Q: What is the target, and where does the binder sit on it?

A: The target is a bacterial DUF4926 domain-containing protein, possibly one domain of it. The binder, a nanobody, is modelled against a partly hydrophobic patch of strands and an adjoining acidic loop. Every structure and effect on binding here comes from a computational assessment of the interface, not from measurement.

Q: Here is the target sequence: MLELYQRVSLNRDFPEHNLKKGDIATLVDLVPHPTDGEDGYVLEVFNAIGESINVIIVPLSTVKPLKPDEILSVRSLIEVKS

And the starting nanobody: EVQLVESGGGLVKPGGSLRLSCAASGFTVSDAVMAWFRQAPGKEREFVSAILRRGRTLYADSVKGRFTISRDNAKNSLYLQMNSLRAEDTAVYYCAALGVADGGEWKDYWGQGTLVTVSS

Computed backbone of the complex, before any changes:
């Protein structure tokens, strides 16, 4: 469905990765589930200035293509909790 | 049982080199995305490097050109060659196996960490 090396967005939060719904990453690989679970996408995460800051694996269903009726915005990766 | 055991950390002077090793058991390293992360005191864990199933390597920009990730499928092991070390590379380095299935869910597995200290 999705092709390698395209930019994709997350359709839910991944707090364990400090990522939120709508964050952008690059699809770099597909990993078959070793047993009967859902396969995974390997995503390379870049910050706003294009530096690679993470590599994660997420289920196929949590990723969607970017659409021409969407516009990108910027959020901070660092939040102060109180 | 999935286990990852890091070794090779230690004290090294700036400009020096270290080679970290990670022995894996309970799965085959070539079936997983293998990675190194690091965590300095008081900081969040940060990505260092990964090697994909097909052998493509990925690096955080801060280590690109200085660190080299590799794996040895015959020994079921992962390595990180660290050259031109700097004080800011001081951290506990963790081996990770990303997306290893356990009980039908995706799980990331982490080693115990090995301390690398870069100091004069």
């Amino acid at each position: 469905m999705l092709e390698l090396y395209q930019r994709v967005s997350l359709n839910r939060d991944f707090p364990e990765h400090n990522l939120k719904k709508g964050d952008i990453a690059t699809l770099v690989d597909l990993v078959p589930h070793p047993t009967d679970g859902e396969d995974g996408y390997v995503l390379e995460v870049f910050n706003a200035i294009g530096e690679s800051i993470n590599v994660i694996i997420v289920p196929l269903s949590t990723v969607k293509p970017l659409k021409p009726d969407e516009i990108l915005s910027v959020r901070s990766l660092i939040e102060v909790k109180s | 049982e999935v286990q990852l055991v890091e070794s090779g950390g230690g004290l090294v002077k700036p400009g020096g080199s270290l080679r970290l090793s990670c022995a894996a058991s309970g799965f085959t390293v070539s079936d997983a995305v293998m990675a190194w992360f690091r965590q300095a005191p008081g900081k969040e864990r940060e990505f260092v490097s990964a090697i994909l199933r097909r052998g493509r390597t990925l690096y955080a920009d801060s280590v690109k050109g200085r660190f080299t990730i590799s794996r040895d499928n015959a020994k079921n092991s992962l390595y990180l060659q660290m050259n031109s070390l700097r004080a800011e590379d001081t951290a506990v380095y963790y081996c990770a196996a990303l997306g290893v299935a356990d009980g039908g869910e995706w799980k990331d597995y982490w080693g115990q960490g090995t301390l690398v200290t870069v100091s004069s």

Numbering sequentially along each chain, without an antibody scheme, what touches what?

A: The binder's framework F47 rests on target I53, N54 and V55. CDR2 lies beside target V28 to P32, while CDR3 reaches target I57 and the loop around target H33. Each trial alters the best design so far, called the parent.

Q: The first trial makes Y59G and W106F. What happens?

A: In CDR2, Y59 only grazes target S52; in CDR3, W106 lies against target V31, H33, D39, G40 and I57. The pair is predicted to improve binding and becomes the parent. F106 loses target I57 but picks up P32 and P34, so a smaller aromatic ring seems to fit the loop. Either substitution could account for the gain.

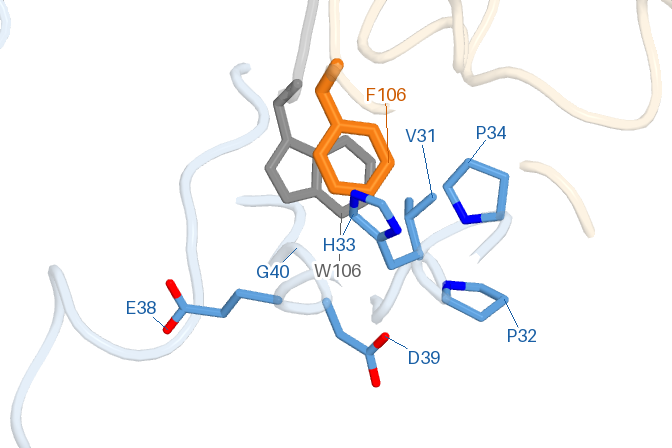
W106F beside target V31 to P34 and E38 to G40, with the old side chain gray, the new one orange and target residues blue. Throughout, dashed lines are the polar contacts of just the one model drawn; only those that persist from model to model count as bonds in the text.

Q: What about R53W with G99E?

A: R53 in CDR2 hydrogen-bonds to the target's L30 backbone and touches V31; G99 in CDR3 skims target V31 and I57. This is predicted to destabilize the complex severely, so the parent stays. No reliable pose emerges. Removing a positive charge and adding a negative one may suit this acidic surface poorly.

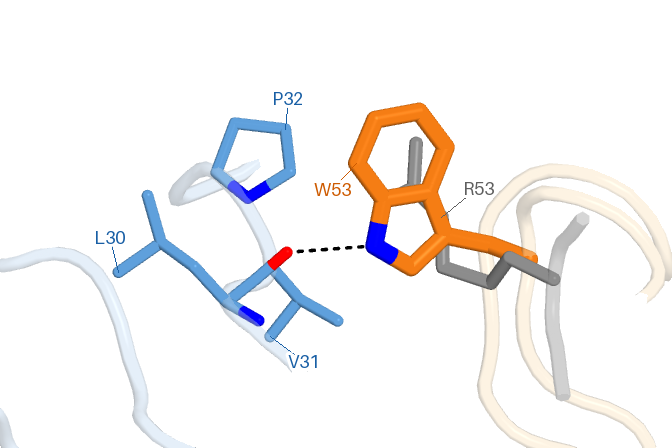
R53W near target L30, V31 and P32.

Q: And T28A, G104L and F106W?

A: T28 in CDR1 has no lasting contact, the G104 backbone in CDR3 hydrogen-bonds to target H33, and F106 lies along the target loop. Together they are predicted to stabilize the complex and are kept. L104 covers target D36 and G37, while W106 regains target I57 and bonds to the E38 backbone, which phenylalanine's ring cannot do. Binder G103 now bonds to target H33. A fuller grip on the loop probably helps.

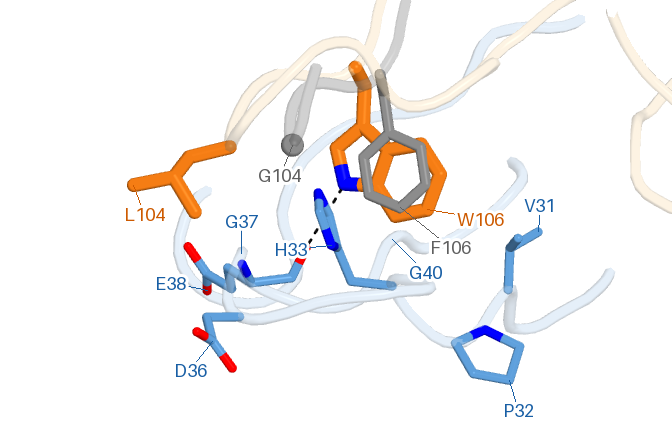
F106W and G104L with target V31, H33, D36, G37 and E38.

Q: How do R54W and L98V fare?

A: In this parent, R54 in CDR2 has no stable partner, and L98 in CDR3 sits on target V55 and I57. The substitutions are predicted to improve binding, and both carry forward. V98 meets target I56 and I57, W54 brushes target D29, and binder R53 gains a salt bridge to that aspartate. The shorter valine may let the loops settle differently, though its effect is not isolated.

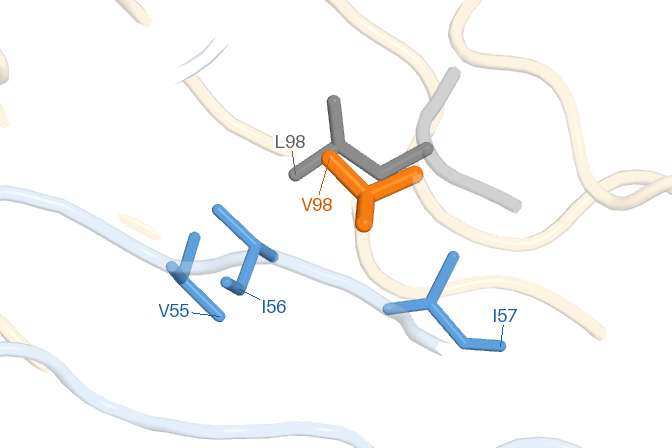
L98V against target V55, I56 and I57.

Q: What do G59L, E105N and W106H do?

A: G59 grazes target S52, E105 grazes target H33, and W106 spans the target loop and I57. The set is predicted to impair binding greatly and is dropped. New hydrogen bonds appear, including from H106 to the target's V31 and P32 backbone, but L104 loses its bond to target H33. Polar contacts may not replace a large ring's burial.

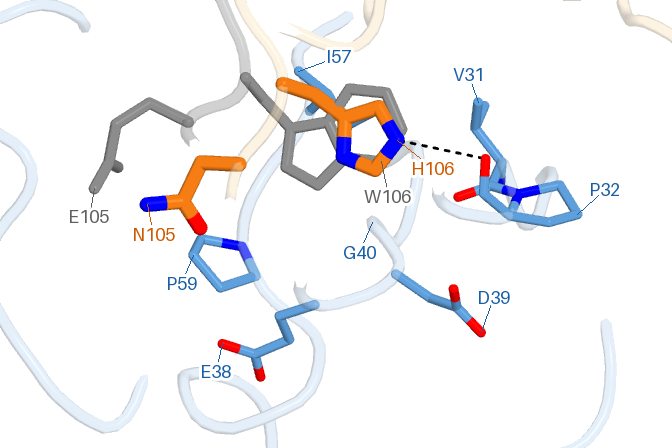
W106H and E105N with target V31, P32, E38 to G40 and I57.

Q: Suppose the substitutions are R53L and W54Y?

A: R53 pairs with target D29, bonds to the L30 backbone and touches V31; W54 lightly meets target D29. The variant is predicted to destabilize the complex and is set aside. L53 keeps only target V31, and Y54 finds no steady partner. Losing arginine's charge and hydrogen bonding is a likely cause.

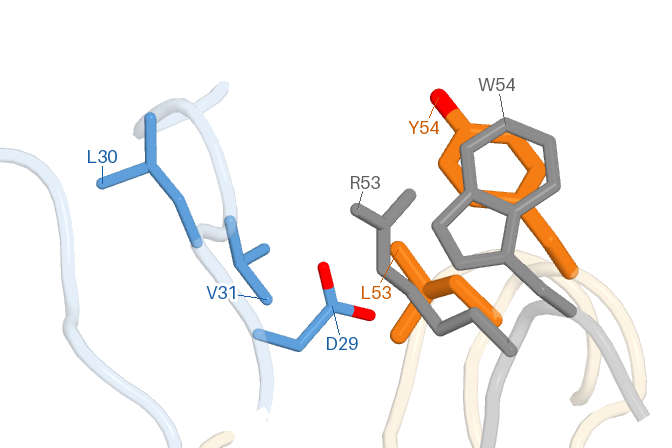
R53L and W54Y beside target D29, L30 and V31.

Q: What follows from G99I and E105T?

A: G99 has marginal contact with target I57, as E105 does with target H33. These are predicted to impair binding sharply, leaving the parent unchanged. Neither new residue holds a contact, and the bridge from binder R53 to target D29 disappears. Replacing glycine may reshape CDR3 and shift the binder.

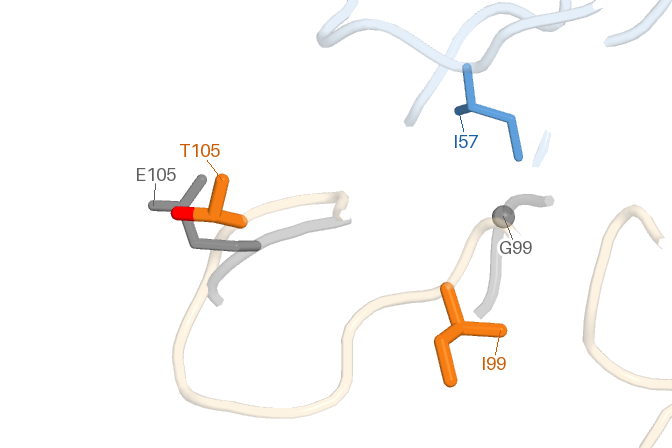
G99I and E105T with target I57.

Q: And G103V with L104I?

A: Both original backbones hydrogen-bond to target H33, and L104 also covers target D36 and G37. The pair is predicted to destabilize the complex strongly and is discarded. V103 loses its bond; I104 keeps its own but loses the packing. Side chains that branch next to the backbone may strain this turn.

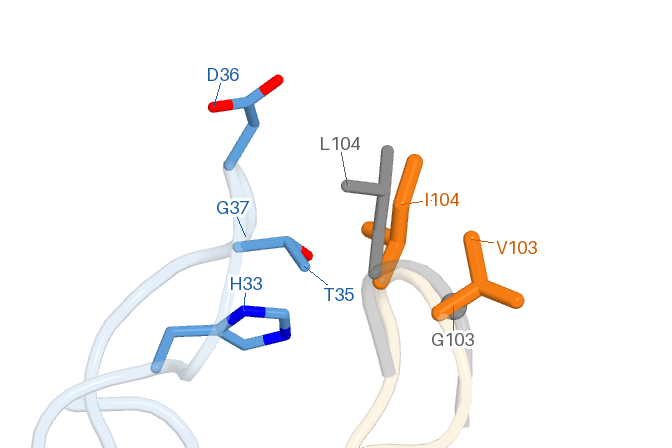
L104I and G103V near target H33, T35, D36 and G37.

Q: What about L58N and W106T?

A: L58 in CDR2 leans on target E44, and W106 lies across the target loop and I57. This trial is predicted to impair binding severely and is not kept. The binder cannot be placed confidently, plausibly because small polar residues remove hydrophobic surface at two separate spots.

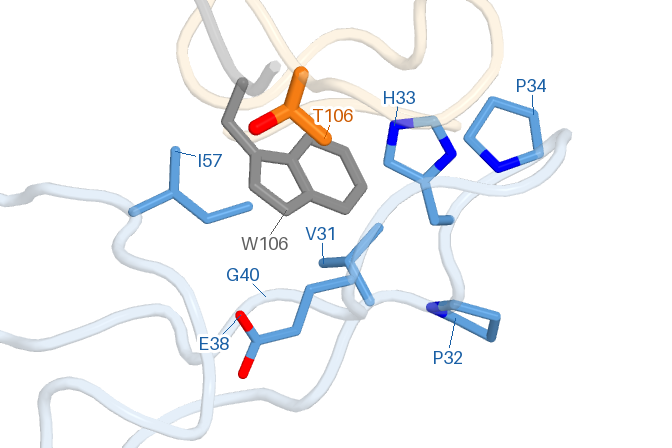
W106T, laid onto the parent's pose, with target V31 to P34, E38, G40 and I57.

Q: How does L52V with G99W turn out?

A: L52 in CDR2 contacts target V28, while G99 skims target I57. They are predicted to destabilize the complex greatly, so the parent remains. Without a dependable pose the cause is uncertain, but position 99 may lack room for tryptophan.

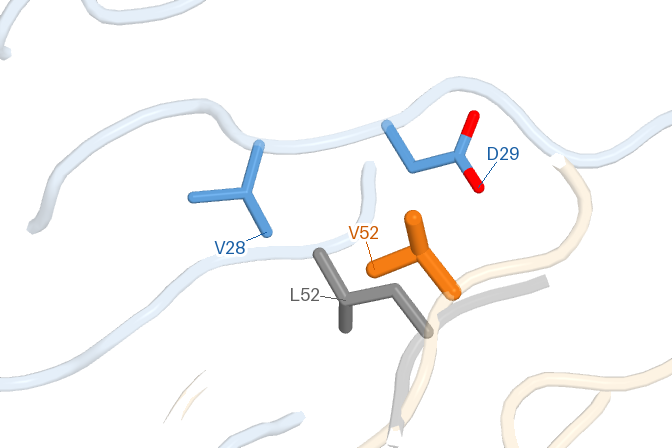
L52V beside target V28 and D29.

Q: What of A50V, L52Q and R53S, all in CDR2?

A: A50 grazes target V55, L52 rests on target V28, and R53 engages target D29, L30 and V31. The trio is predicted to impair binding heavily and is rejected. No trustworthy pose results. Giving up both a hydrophobic contact and the salt bridge could explain it.

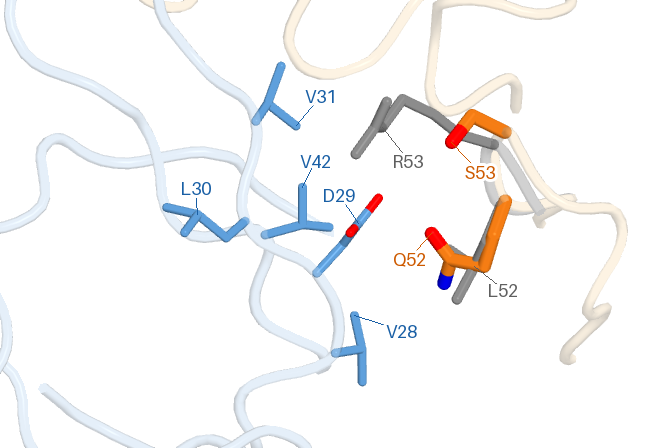
R53S and L52Q, laid onto the parent's pose, with target V28 to V31 and V42.

Q: And G99H with D108T?

A: Both CDR3 residues lightly touch target I57, and D108 also brushes target H17. The change is predicted to impair binding and is left behind. H99 has no steady partner, and T108 retains only the touch on target H17. Such faint contacts do not explain the result.

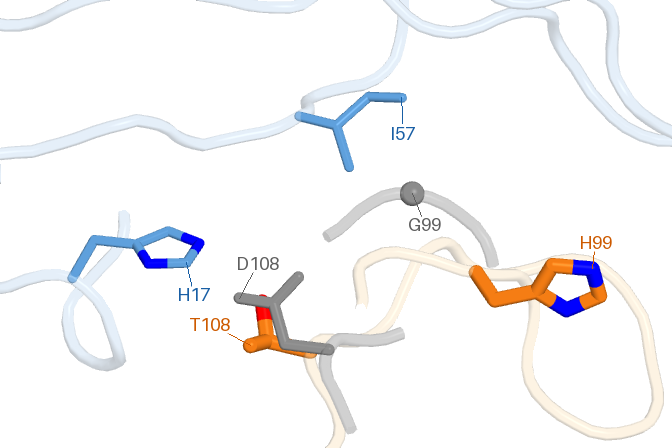
G99H and D108T with target H17 and I57.

Q: What happens with R53W, V98Y and A101W?

A: R53 bridges to target D29, V98 sits on target I56 and I57, and A101 in CDR3 meets target H33 and P34. The combination is predicted to destabilize the complex drastically and is dropped. Its pose is unresolved; three bulky aromatics may crowd the interface while also removing the salt bridge.

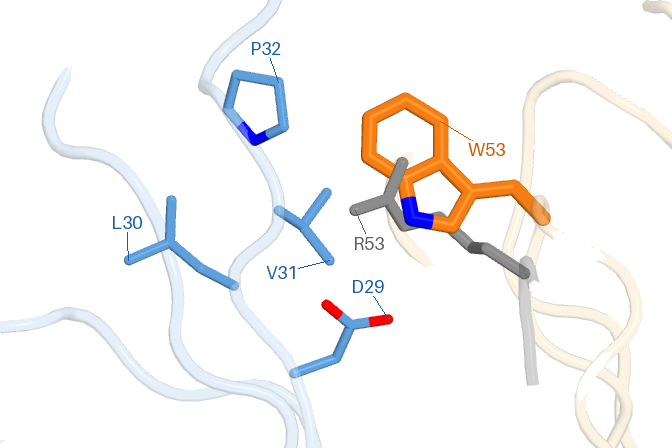
R53W beside target D29 to P32.

Q: What about V98L and W106Y?

A: V98 contacts target I56 and I57, and W106 spreads over the target loop from V31 to G40. These are predicted to impair binding greatly, and the parent stands. L98 moves to target V55. Y106 adds a bond to the target's G40 backbone but loses V31, P32 and D39, and binder R53 loses its salt bridge. That bridge arrived alongside V98, suggesting that valine helps seat the binder.

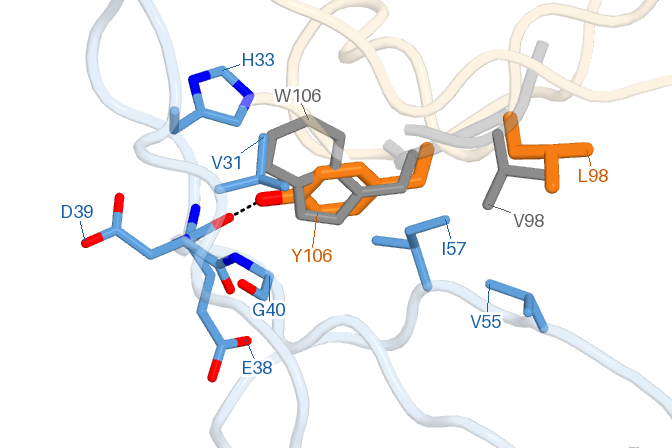
W106Y and V98L with target V31, H33, E38 to G40, V55 and I57.

Q: How do R53K and L58Y compare with the parent?

A: R53 holds target D29, L30 and V31, and L58 touches target E44. The pair is predicted to destabilize the complex severely and is not adopted. No convincing pose forms. Lysine keeps the charge, so arginine's shape may matter, tyrosine may be too large, or both.

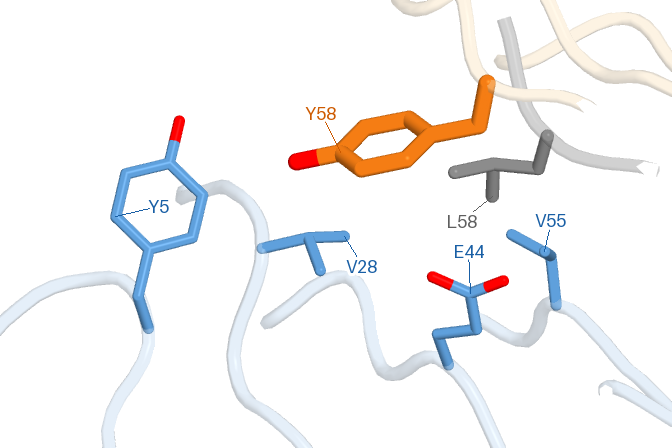
L58Y among target Y5, V28, E44 and V55.

Q: And R56K, L104N and W106Q?

A: R56 in CDR2 grazes target Y5, while L104 and W106 clasp the target loop. This set is predicted to impair binding sharply and is discarded. K56 gains a hydrogen bond to target Y5, but N104 and Q106 make only glancing contacts. The lost loop packing probably outweighs that bond.

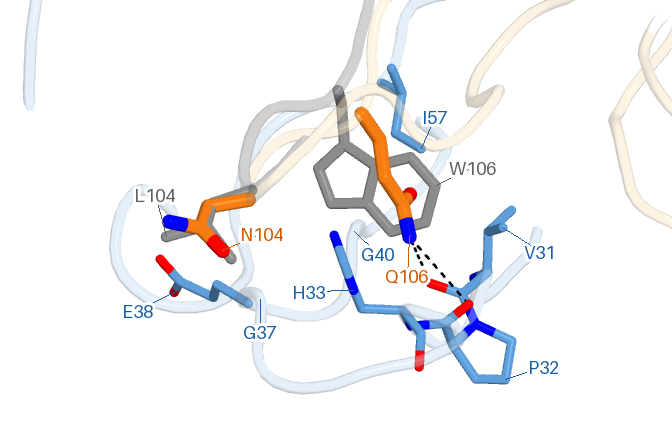
W106Q and L104N with target V31 to H33, G37, E38, G40 and I57.

Q: What do V33A and R56H do?

A: V33 in CDR1 rests on target V42, and R56 grazes target Y5. They are predicted to stabilize the complex, making a new parent. A33 and H56 touch those same partners only lightly, while binder W54 now lies against target D29. The smaller residues may let CDR2 settle closer, though their own contacts do not explain the gain.

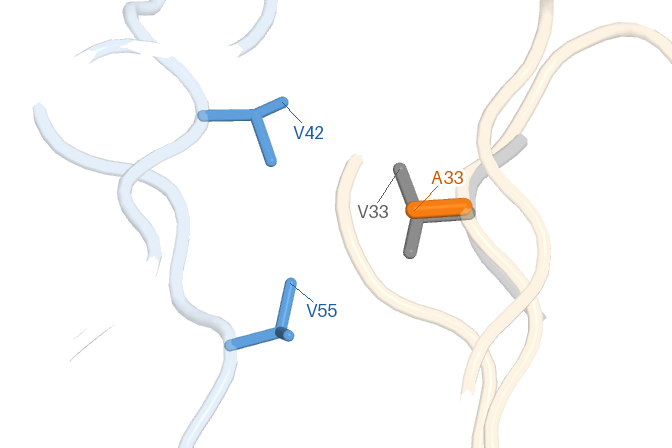
V33A near target V42 and V55.

Q: What about G59Y with W106F?

A: G59 brushes target S52; W106 covers the target loop and bonds to its E38 backbone. The pair is predicted to impair binding and is dropped. Y59 adds no contact, and F106 loses the bond along with target P32 and P34. Since W106F also featured in the first trial's gain, Y59G may have supplied that benefit, but neither is tested alone.

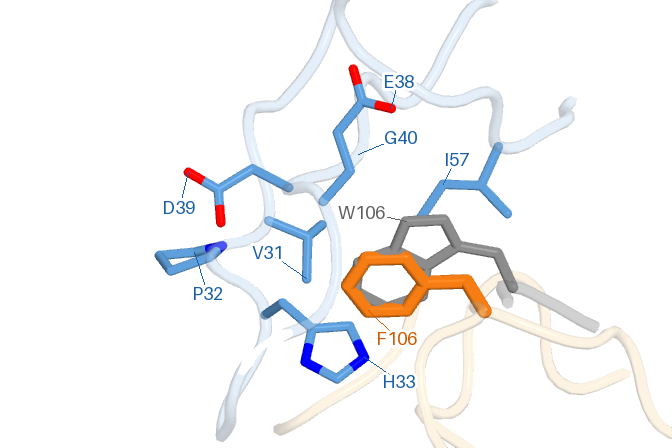
W106F with target V31 to H33, E38 to G40 and I57.

Q: Which design is best overall?

A: The one carrying T28A, V33A, R54W, R56H, Y59G, L98V and G104L, with W106 restored. These are predicted to improve binding greatly over the start, with a confidently modelled interface. Its sequence is: EVQLVESGGGLVKPGGSLRLSCAASGFAVSDAAMAWFRQAPGKEREFVSAILRWGHTLGADSVKGRFTISRDNAKNSLYLQMNSLRAEDTAVYYCAAVGVADGLEWKDYWGQGTLVTVSS

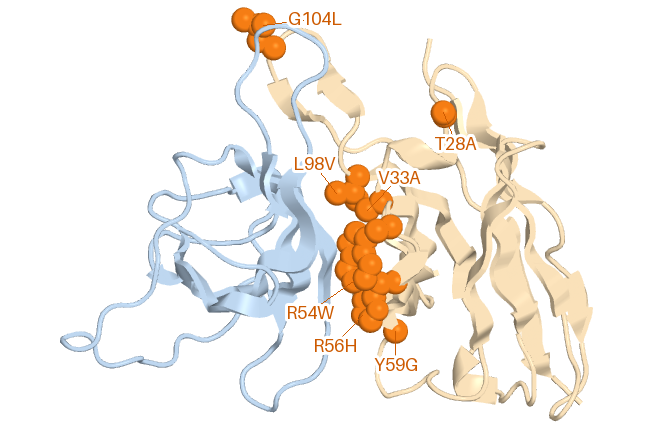
The whole final complex, with the target pale blue, the binder pale orange and side chains that differ from the start as orange spheres.

Q: So what does this target want from a binder?

A: The predictions favor a CDR3 that wraps the target's H33 loop, with tryptophan at 106 for broad packing and a hydrogen bond, leucine at 104, glycine at 103 and a small alanine at 101. On the strands, they favor V98 over target I56 and I57, F47 over target S52 to V55, and leucines at 52 and 58. At target D29, they favor arginine at binder 53 with tryptophan beside it at 54.

They disfavor replacing binder G99 or R53, putting smaller polar residues at 106, and trading packing for extra hydrogen bonds. Because the substitutions come in groups, each single-position preference remains an inference.